# Nanobody design against a thioredoxin-like protein

The target is a thioredoxin-like fold domain-containing protein from Actinomycetota.

Target sequence: MSSYLLDKESEELLIAVIKNDCPTCQLLIPTLDNLGKAGKVTVVLQDEIDFPSEADWVIDDKELEVSWNLNLDSVPTLLHFKNGREIERTVGWSREEWRKITGDSTLGDDLPEFKPG

Starting nanobody, numbered sequentially along the chain: QVQLQESGGGLVQAGGSLRLSCAAAGRTLSDYRFGWFRQAPGKEREFVGTMRWGGDPRYYADSVKGRFIISRDNAKNTVYLQMNSLKPEDTAVYYCAAKRATPADINSPDYWGQGTQVTVSS

A model of the two together, with the target as the first chain:
């Protein structure tokens, strides 16, 4: 169990999970970096994907323990947690779903409307 | 609430195949996802692969992709790990694991079997 997730048990938490061999994940890297720097998302890396930031909100999950605990089936996945429990998730990129979950109505103006994971 | 028992381990030569079984017992098994982990001597336990109850896509660690296949028989409450093209580095104790599938909850317990030894000789 990731200690980061346990420390955030009482808070709302958005988690994005990505990996290297994933075209939609690659497309989202700049967007996720901006969201993370703004304090809006935690990014979980399933392998050696080249992510531009090294920060407390970037979690190394090469061993896939966090992914097992999150019931991951595919990537990218954006999850919304409250008090350690999943409220909702979306798989792939959907501008509408990602704006709804992040609360950012300007998110992804430069991205396609939809790209499956 | 869920009891798991692995079987089918043994000694096999490199390049060979072996099929592991995980018999599950408990209530509402359809609410659970199942996975395989392994632990080599002196190493941390590592994820191998998982399969959701509904037959959704299988998810595997990169080190076993294309060689290992997870399947299940819902009538027998059994999950399988078909291991092909085995390598000496696959030598480990293999564990079956289960947890509640949805919603994800960091406080939900994992359930584990006792493990079954797989040894791949070079």
């Amino acid at each position: 169990m990731s200690s980061y997730l346990l420390d955030k048990e009482s808070e709302e938490l958005l988690i994005a999970v990505i990996k290297n061999d994933c075209p939609t994940c690659q497309l989202l890297i700049p967007t996720l970096d901006n969201l993370g720097k703004a304090g809006k998302v935690t990014v979980v890396l399933q392998d050696e994907i080249d992510f531009p930031s090294e920060a407390d909100w970037v979690i190394d999950d090469k061993e896939l323990e966090v992914s097992w605990n999150l019931n991951l089936d595919s990537v990218p996945t954006l999850l919304h947690f409250k008090n350690g429990r999943e409220i909702e998730r979306t798989v792939g990129w959907s501008r509408e779903e990602w704006r709804k979950i992040t609360g950012d109505s300007t998110l992804g103006d430069d991205l396609p409307e939809f790209k499956p994971g | 609430q869920v009891q798991l028992q692995e079987s089918g381990g043994g000694l096999v030569q490199a390049g060979g195949s072996l099929r592991l079984s995980c018999a599950a017992a408990g209530r509402t098994l359809s609410d659970y996802r199942f996975g395989w982990f392994r632990q080599a001597p002196g190493k941390e336990r590592e994820f191998v692969g998982t399969m959701r109850w509904g037959g959704d896509p299988r998810y595997y660690a990169d080190s076993v992709k294309g060689r290992f296949i997870i399947s299940r028989d819902n009538a027998k409450n059994t999950v399988y790990l078909q291991m092909n093209s085995l390598k000496p580095e696959d030598t480990a104790v293999y564990y079956c694991a289960a947890k509640r599938a949805t919603p994800a909850d960091i406080n939900s317990p994992d359930y584990w079997g006792q493990g079954t030894q797989v040894t791949v000789s070079s």

All structures and binding outcomes here are computed predictions, not measurements.

1. R33N + K99Q + D110W. In the starting design, our first template, Arg33 of CDR1 lies against target Trp68 and hydrogen-bonds to target Asn71. Lys99 and Asp110 of CDR3 also touch that tryptophan. The variant underperforms badly in silico, with no reliable binding mode. Disturbing three partners of one ring may be too much.

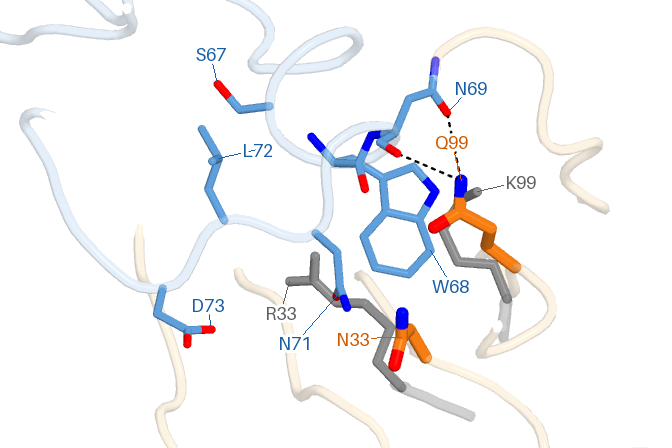
R33N and K99Q near target Trp68 and Asn71, with old side chains gray, new ones orange and target residues blue. In every panel, a dashed line is a polar contact in that particular model; the text goes by what most predictions agree on, which may be fewer bonds.

2. Y59R + P103R + D105E + D110P. Tyr59 of CDR2 hydrogen-bonds to target Gln46. In CDR3, Pro103 and, faintly, Asp105 touch target Arg85, while Asp110 hydrogen-bonds to target Trp68. The set is predicted to be helpful and gives the new template. Arg59 reaches the backbone of target Leu72, Arg103 meets target Glu86, Glu105 pairs with target Arg85, and Pro110 rests on the tryptophan. Three like-charge encounters involving the framework disappear, which may help, though Arg103 introduces another with target Arg85.

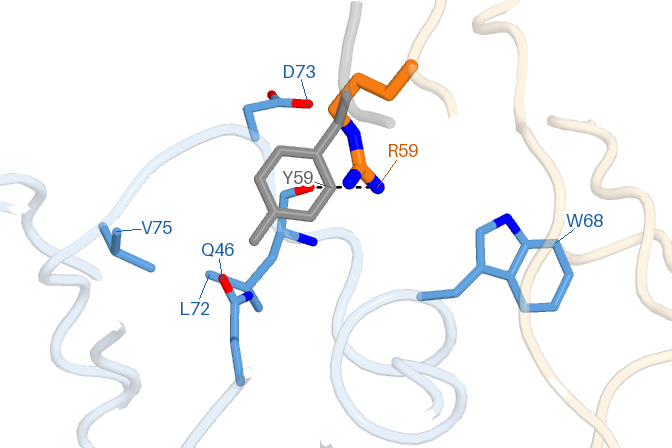
Y59R with target Gln46, Leu72 and Asp73.

3. A97T + A101D + E105D. In CDR3, Ala97 touches target Trp68, Ala101 grazes target Asn71, and Glu105 forms a salt bridge with target Arg85. This variant outperforms the template in silico and replaces it. Thr97 adds a hydrogen bond to the tryptophan, and Arg33 gains a salt bridge to target Asp73; either could contribute. Asp105 keeps its charge pair, and Asp101 remains peripheral.

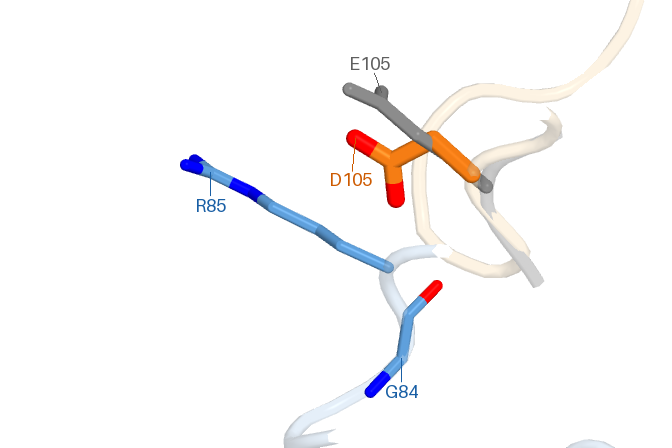
E105D beside target Gly84 and Arg85.

4. R33K + A98P + P109I. Arg33 contacts target Trp68, Asn71 and Asp73, while Ala98 and Pro109 only brush the target. These mutations are predicted to be harmful. Lys33 still reaches the first two residues but loses the salt bridge, suggesting that positive charge alone cannot replace arginine's reach. Thr97's hydrogen bond and Asp105's salt bridge also go.

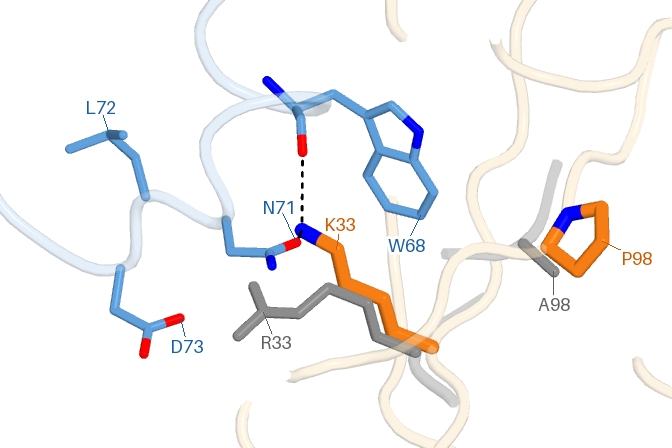
R33K and A98P near target Trp68, Asn71 and Asp73.

5. K99R + R103S + P109R. Lys99 lies along target Trp68, Asn69 and Asn71, Arg103 hydrogen-bonds to the backbone of target Ile87, and Pro109 grazes target Asn69. In silico, the variant underperforms by a wide margin. Arg99 keeps similar partners and Arg109 finds target Leu6, but Ser103 loses the backbone bond. Pro110 and Trp112 lose contacts too, so the end of CDR3 may be unsettled.

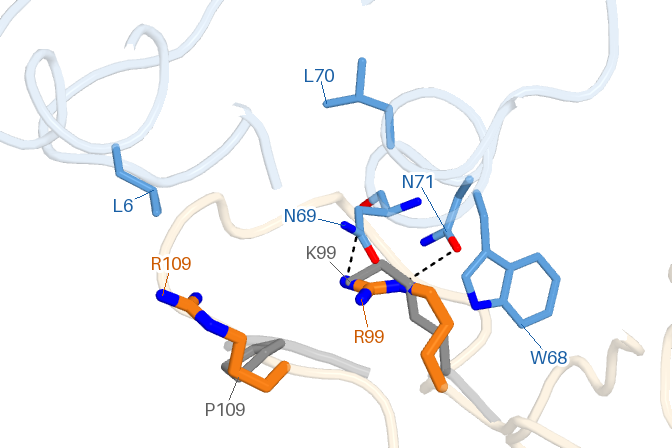
K99R and P109R near target Leu6, Trp68 and Asn69.

6. R59Y + T97A + K99R + I106A. Arg59 binds the backbone of target Asp73, Thr97 and Lys99 flank target Trp68, and Ile106 of CDR3 nestles against target Met1, Phe81 and Gly84. The combination is predicted to be very harmful. Tyr59 and Ala97 give up their hydrogen bonds, while Arg99 stays on the tryptophan. Ala106 touches target Leu6 but leaves the methionine and phenylalanine, probably underfilling this hydrophobic patch.

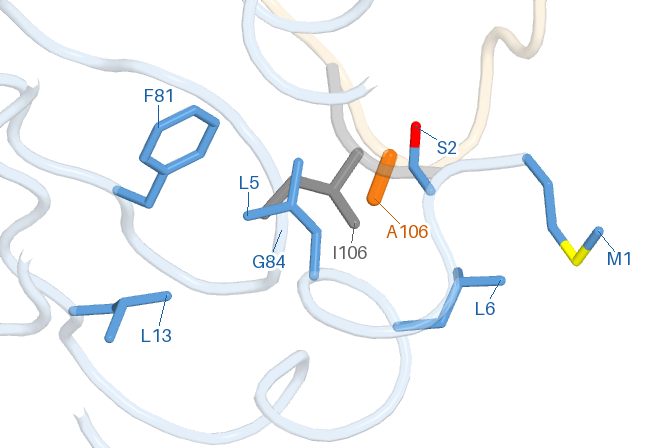
I106A among target Met1, Leu6, Phe81 and Gly84.

7. R33P + G35Y + R100E + T102N. Arg33 bridges to target Asp73, Gly35 barely reaches target Trp68, and the backbones of Arg100 and Thr102 hydrogen-bond to target Asn71. The variant severely underperforms in silico and yields no dependable complex. Proline cannot supply arginine's bonds, and tyrosine may crowd the tryptophan.

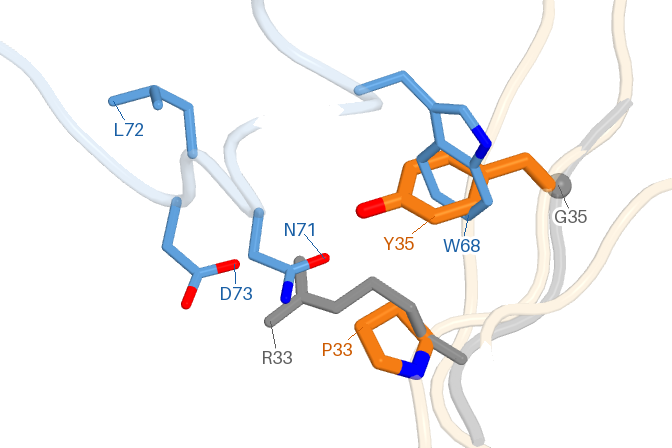
R33P and G35Y laid onto the template's pose, near target Trp68 and Asn71.

8. R52K + R59F + K99G. Arg52 and Arg59 of CDR2 both engage target Asp73, and Lys99 spans target Trp68, Asn69 and Asn71. The prediction is that this set is harmful. Lys52 preserves its salt bridge, but Phe59 and Gly99 make no lasting contact, and Arg33 loses its own bridge. The thinner polar network is a likely cause.

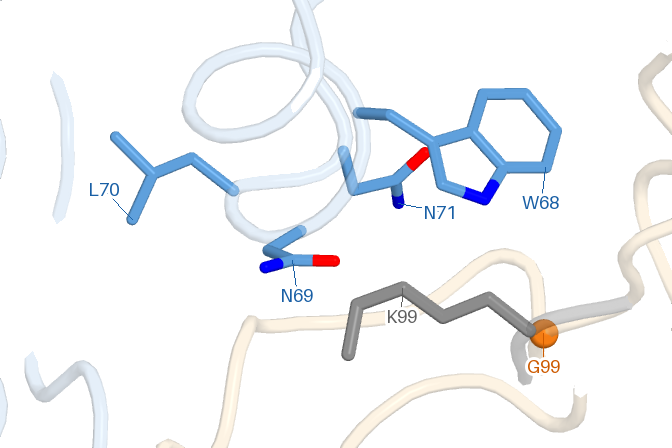
K99G beside target Trp68, Asn69 and Asn71.

9. T50L + P57T + I106L. In CDR2, Thr50 touches target Trp68 and Pro57 has no steady partner. Ile106 sits against target Met1, Phe81 and Gly84. The variant outperforms in silico and becomes the template. All three positions keep their previous contacts or lack of them, so contacts do not explain the gain. The leucines may simply fit these nonpolar surfaces better.

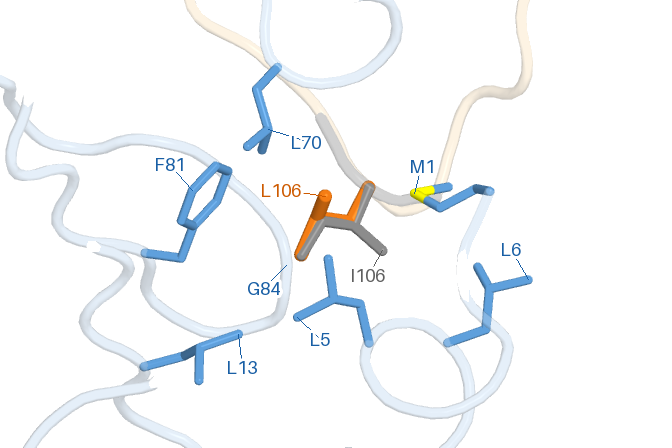
I106L among target Met1, Phe81 and Gly84.

10. T97D + A98S + D101S. Thr97 hydrogen-bonds to target Trp68, while Ala98 and Asp101 are marginal contacts. Together the mutations are predicted to be strongly harmful. Asp97 retains the bond, but burying a charge beside the ring is probably costly. In the framework, Phe37 loses contacts and Glu46 approaches the like-charged target Glu63.

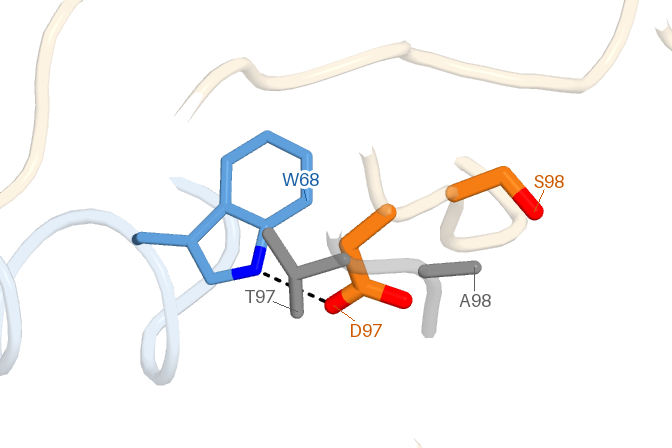
T97D and A98S beside target Trp68.

11. R33Y + A98H + L106P. Arg33 bonds to target Asn71 and Asp73, Ala98 skims target Trp68, and Leu106 pairs backbones with target Gly84. This variant greatly underperforms in silico, and its placement is uncertain. Tyrosine lacks the positive charge and proline the backbone NH, so two anchors may fail at once.

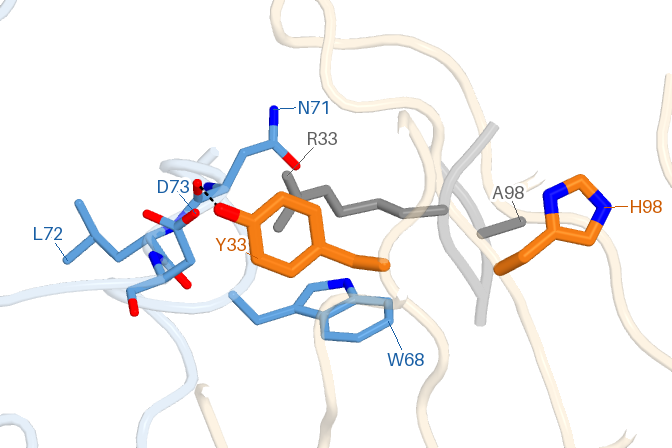
R33Y and A98H near target Trp68, Asn71 and Asp73.

12. R33T + T97Q + D101N. Arg33 and Thr97 both lie on target Trp68, and Asp101 hardly touches target Asn71. The changes are predicted to be highly harmful, leaving no trustworthy pose. Threonine is probably too short to reach target Asp73, and glutamine may be too long beside the ring.

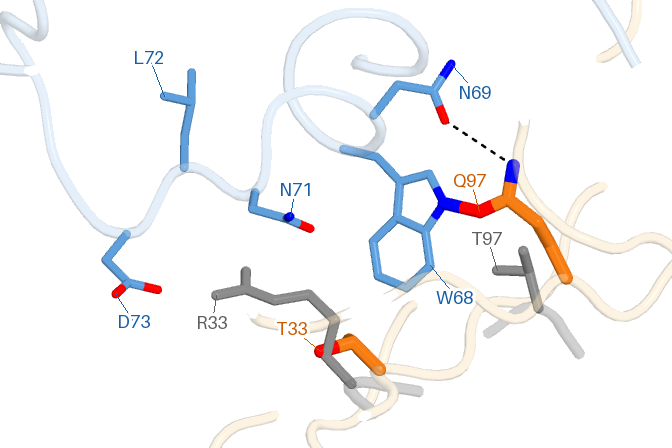
R33T and T97Q near target Trp68, Asn71 and Asp73.

13. R33S + R103K + L106I. Arg33 contacts target Trp68, Asn71 and Asp73, Arg103 contacts target Glu86 and Ile87, and Leu106 covers target Met1 and Phe81. The variant underperforms the template in silico. Lys103 keeps both partners, and Ile106 trades the methionine for target Leu6. Ser33 retains only the tryptophan, making its lost polar bonds a plausible cause.

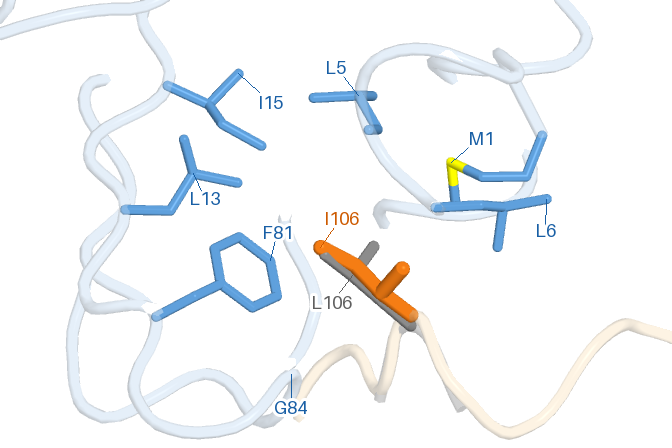
L106I among target Met1, Leu6 and Phe81.

14. R103Y + D105L + P110L. Arg103 bonds to the backbone of target Ile87, Asp105 pairs with target Arg85, and Pro110 rests on target Trp68 and Asn69. A very harmful effect is predicted. Tyr103 and Leu105 both touch the target arginine, but the salt bridge and backbone bond vanish, and Leu110 exchanges the asparagine for target Glu65. Added packing apparently does not compensate.

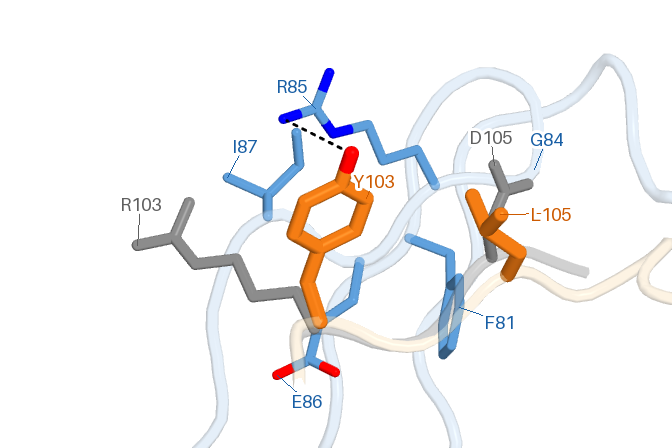
R103Y and D105L near target Arg85, Glu86 and Ile87.

15. L50I + R52Y + T97I. Leu50 and Thr97 touch target Trp68, while Arg52 now only grazes target Asp73. In silico, this variant underperforms heavily. Tyr52 hydrogen-bonds to the aspartate, but Arg59 loses its salt bridge there. Both isoleucines touch the ring, although Ile97 cannot hydrogen-bond to it. These polar losses may outweigh the new bond.

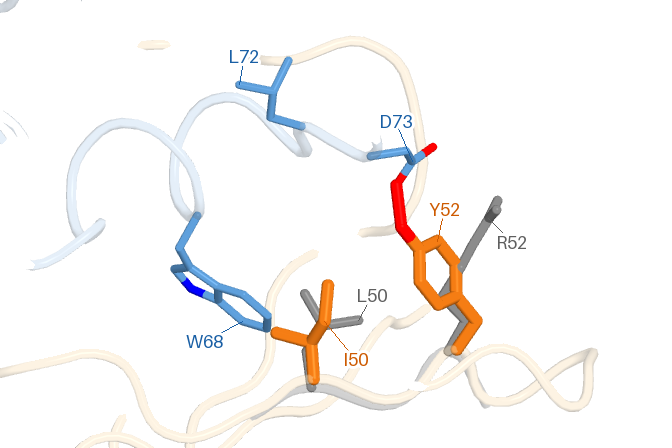
R52Y and L50I near target Trp68 and Asp73.

16. F34M + T97W + L106K. Phe34 of CDR1 barely meets target Trp68, Thr97 bonds to it, and Leu106 lies against target Met1 and Phe81. The set is predicted to be severely harmful, and no convincing complex emerges. Likely problems are bulk at position 97 and a charge in the hydrophobic patch.

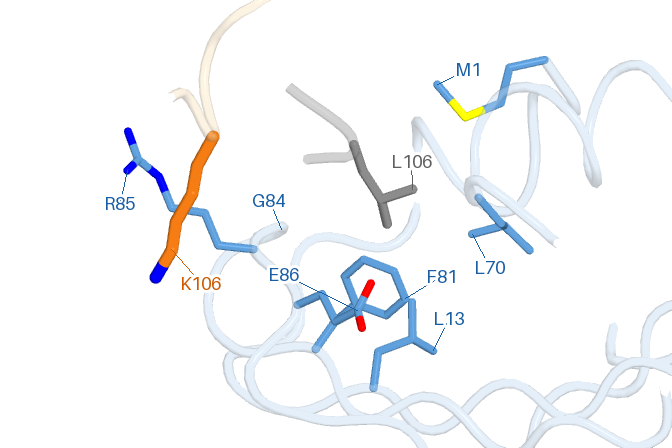
L106K laid onto the template's pose, near target Met1, Phe81 and Gly84.

17. R33F + K99P + R103I. Arg33 and Lys99 hydrogen-bond to target Asn71, and Arg103 to the backbone of target Ile87. The variant underperforms drastically in silico. The nanobody shifts, with Phe33 and Pro99 still on target Trp68 and Ile103 on target Glu86. All three lose their hydrogen bonds, which probably helped orient the binder.

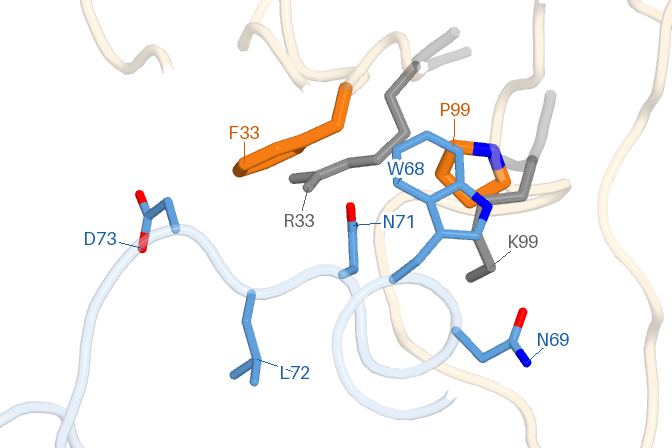
R33F and K99P near target Trp68, Asn71 and Asp73.

18. R59K + A98L + R103H. Arg59 forms a salt bridge and a backbone bond with target Asp73, Ala98 grazes target Trp68, and Arg103 contacts target Glu86 and Ile87. These mutations are predicted to be harmless but offer no clear gain, so the template stays. Lys59 keeps only the backbone bond, His103 touches only the glutamate, and Leu98 remains peripheral. The lost interactions appear dispensable here.

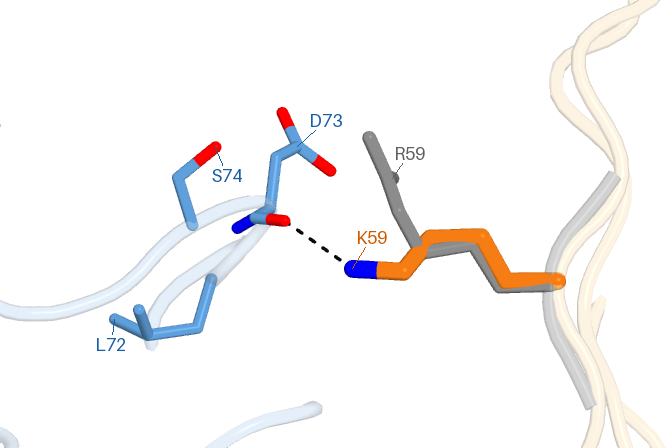
R59K beside target Leu72, Asp73 and Ser74.

The best design is variant 9, which far outperforms the start in silico and has a confidently modelled interface. It carries T50L + P57T + Y59R + A97T + A101D + P103R + I106L + D110P.

Final sequence: QVQLQESGGGLVQAGGSLRLSCAAAGRTLSDYRFGWFRQAPGKEREFVGLMRWGGDTRRYADSVKGRFIISRDNAKNTVYLQMNSLKPEDTAVYYCTAKRDTRADLNSPPYWGQGTQVTVSS

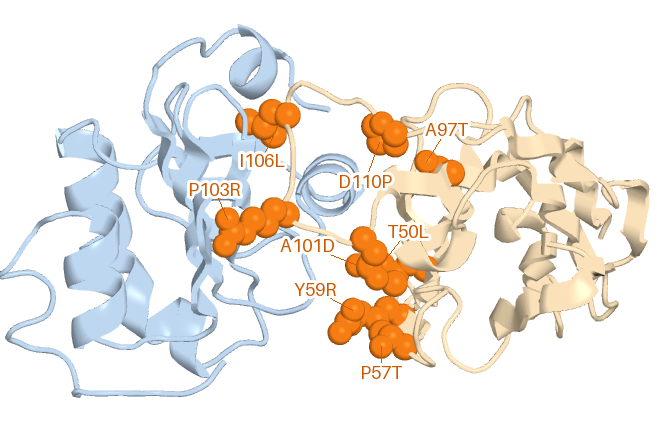
The final complex, with the target pale blue, the nanobody pale orange and side chains that differ from the start as orange spheres.

What does this target want from a binder? Mutations always came in groups, so preferences at single positions are inferences. The predictions favor enclosing target Trp68 with the binder's Phe37, Leu50, Lys99 and Pro110, plus a small, uncharged hydrogen-bonding residue, Thr97. Beside that ring, they favor long basic side chains: Arg33 for target Asn71 and Asp73, and Lys99 for target Asn69 and Asn71. Every variant replacing either one underperforms in silico. Binder position 59 appears to accept arginine or lysine facing target Asp73.

At a second patch, the predictions favor backbone pairing of the binder's Ala104 and Leu106 with target Glu86 and Gly84. Leucine suits the hydrophobic surface of target Met1 and Phe81, and an acidic residue at binder position 105 suits target Arg85. Binder positions 98 and 103 allow some variation.

The predictions disfavor bulk or charge at binder position 97, and alanine, proline or lysine at 106. They also argue against bringing framework Glu46 too near the charge of target Glu63, and against trading the polar network around target Asn71 and Asp73 for packing alone.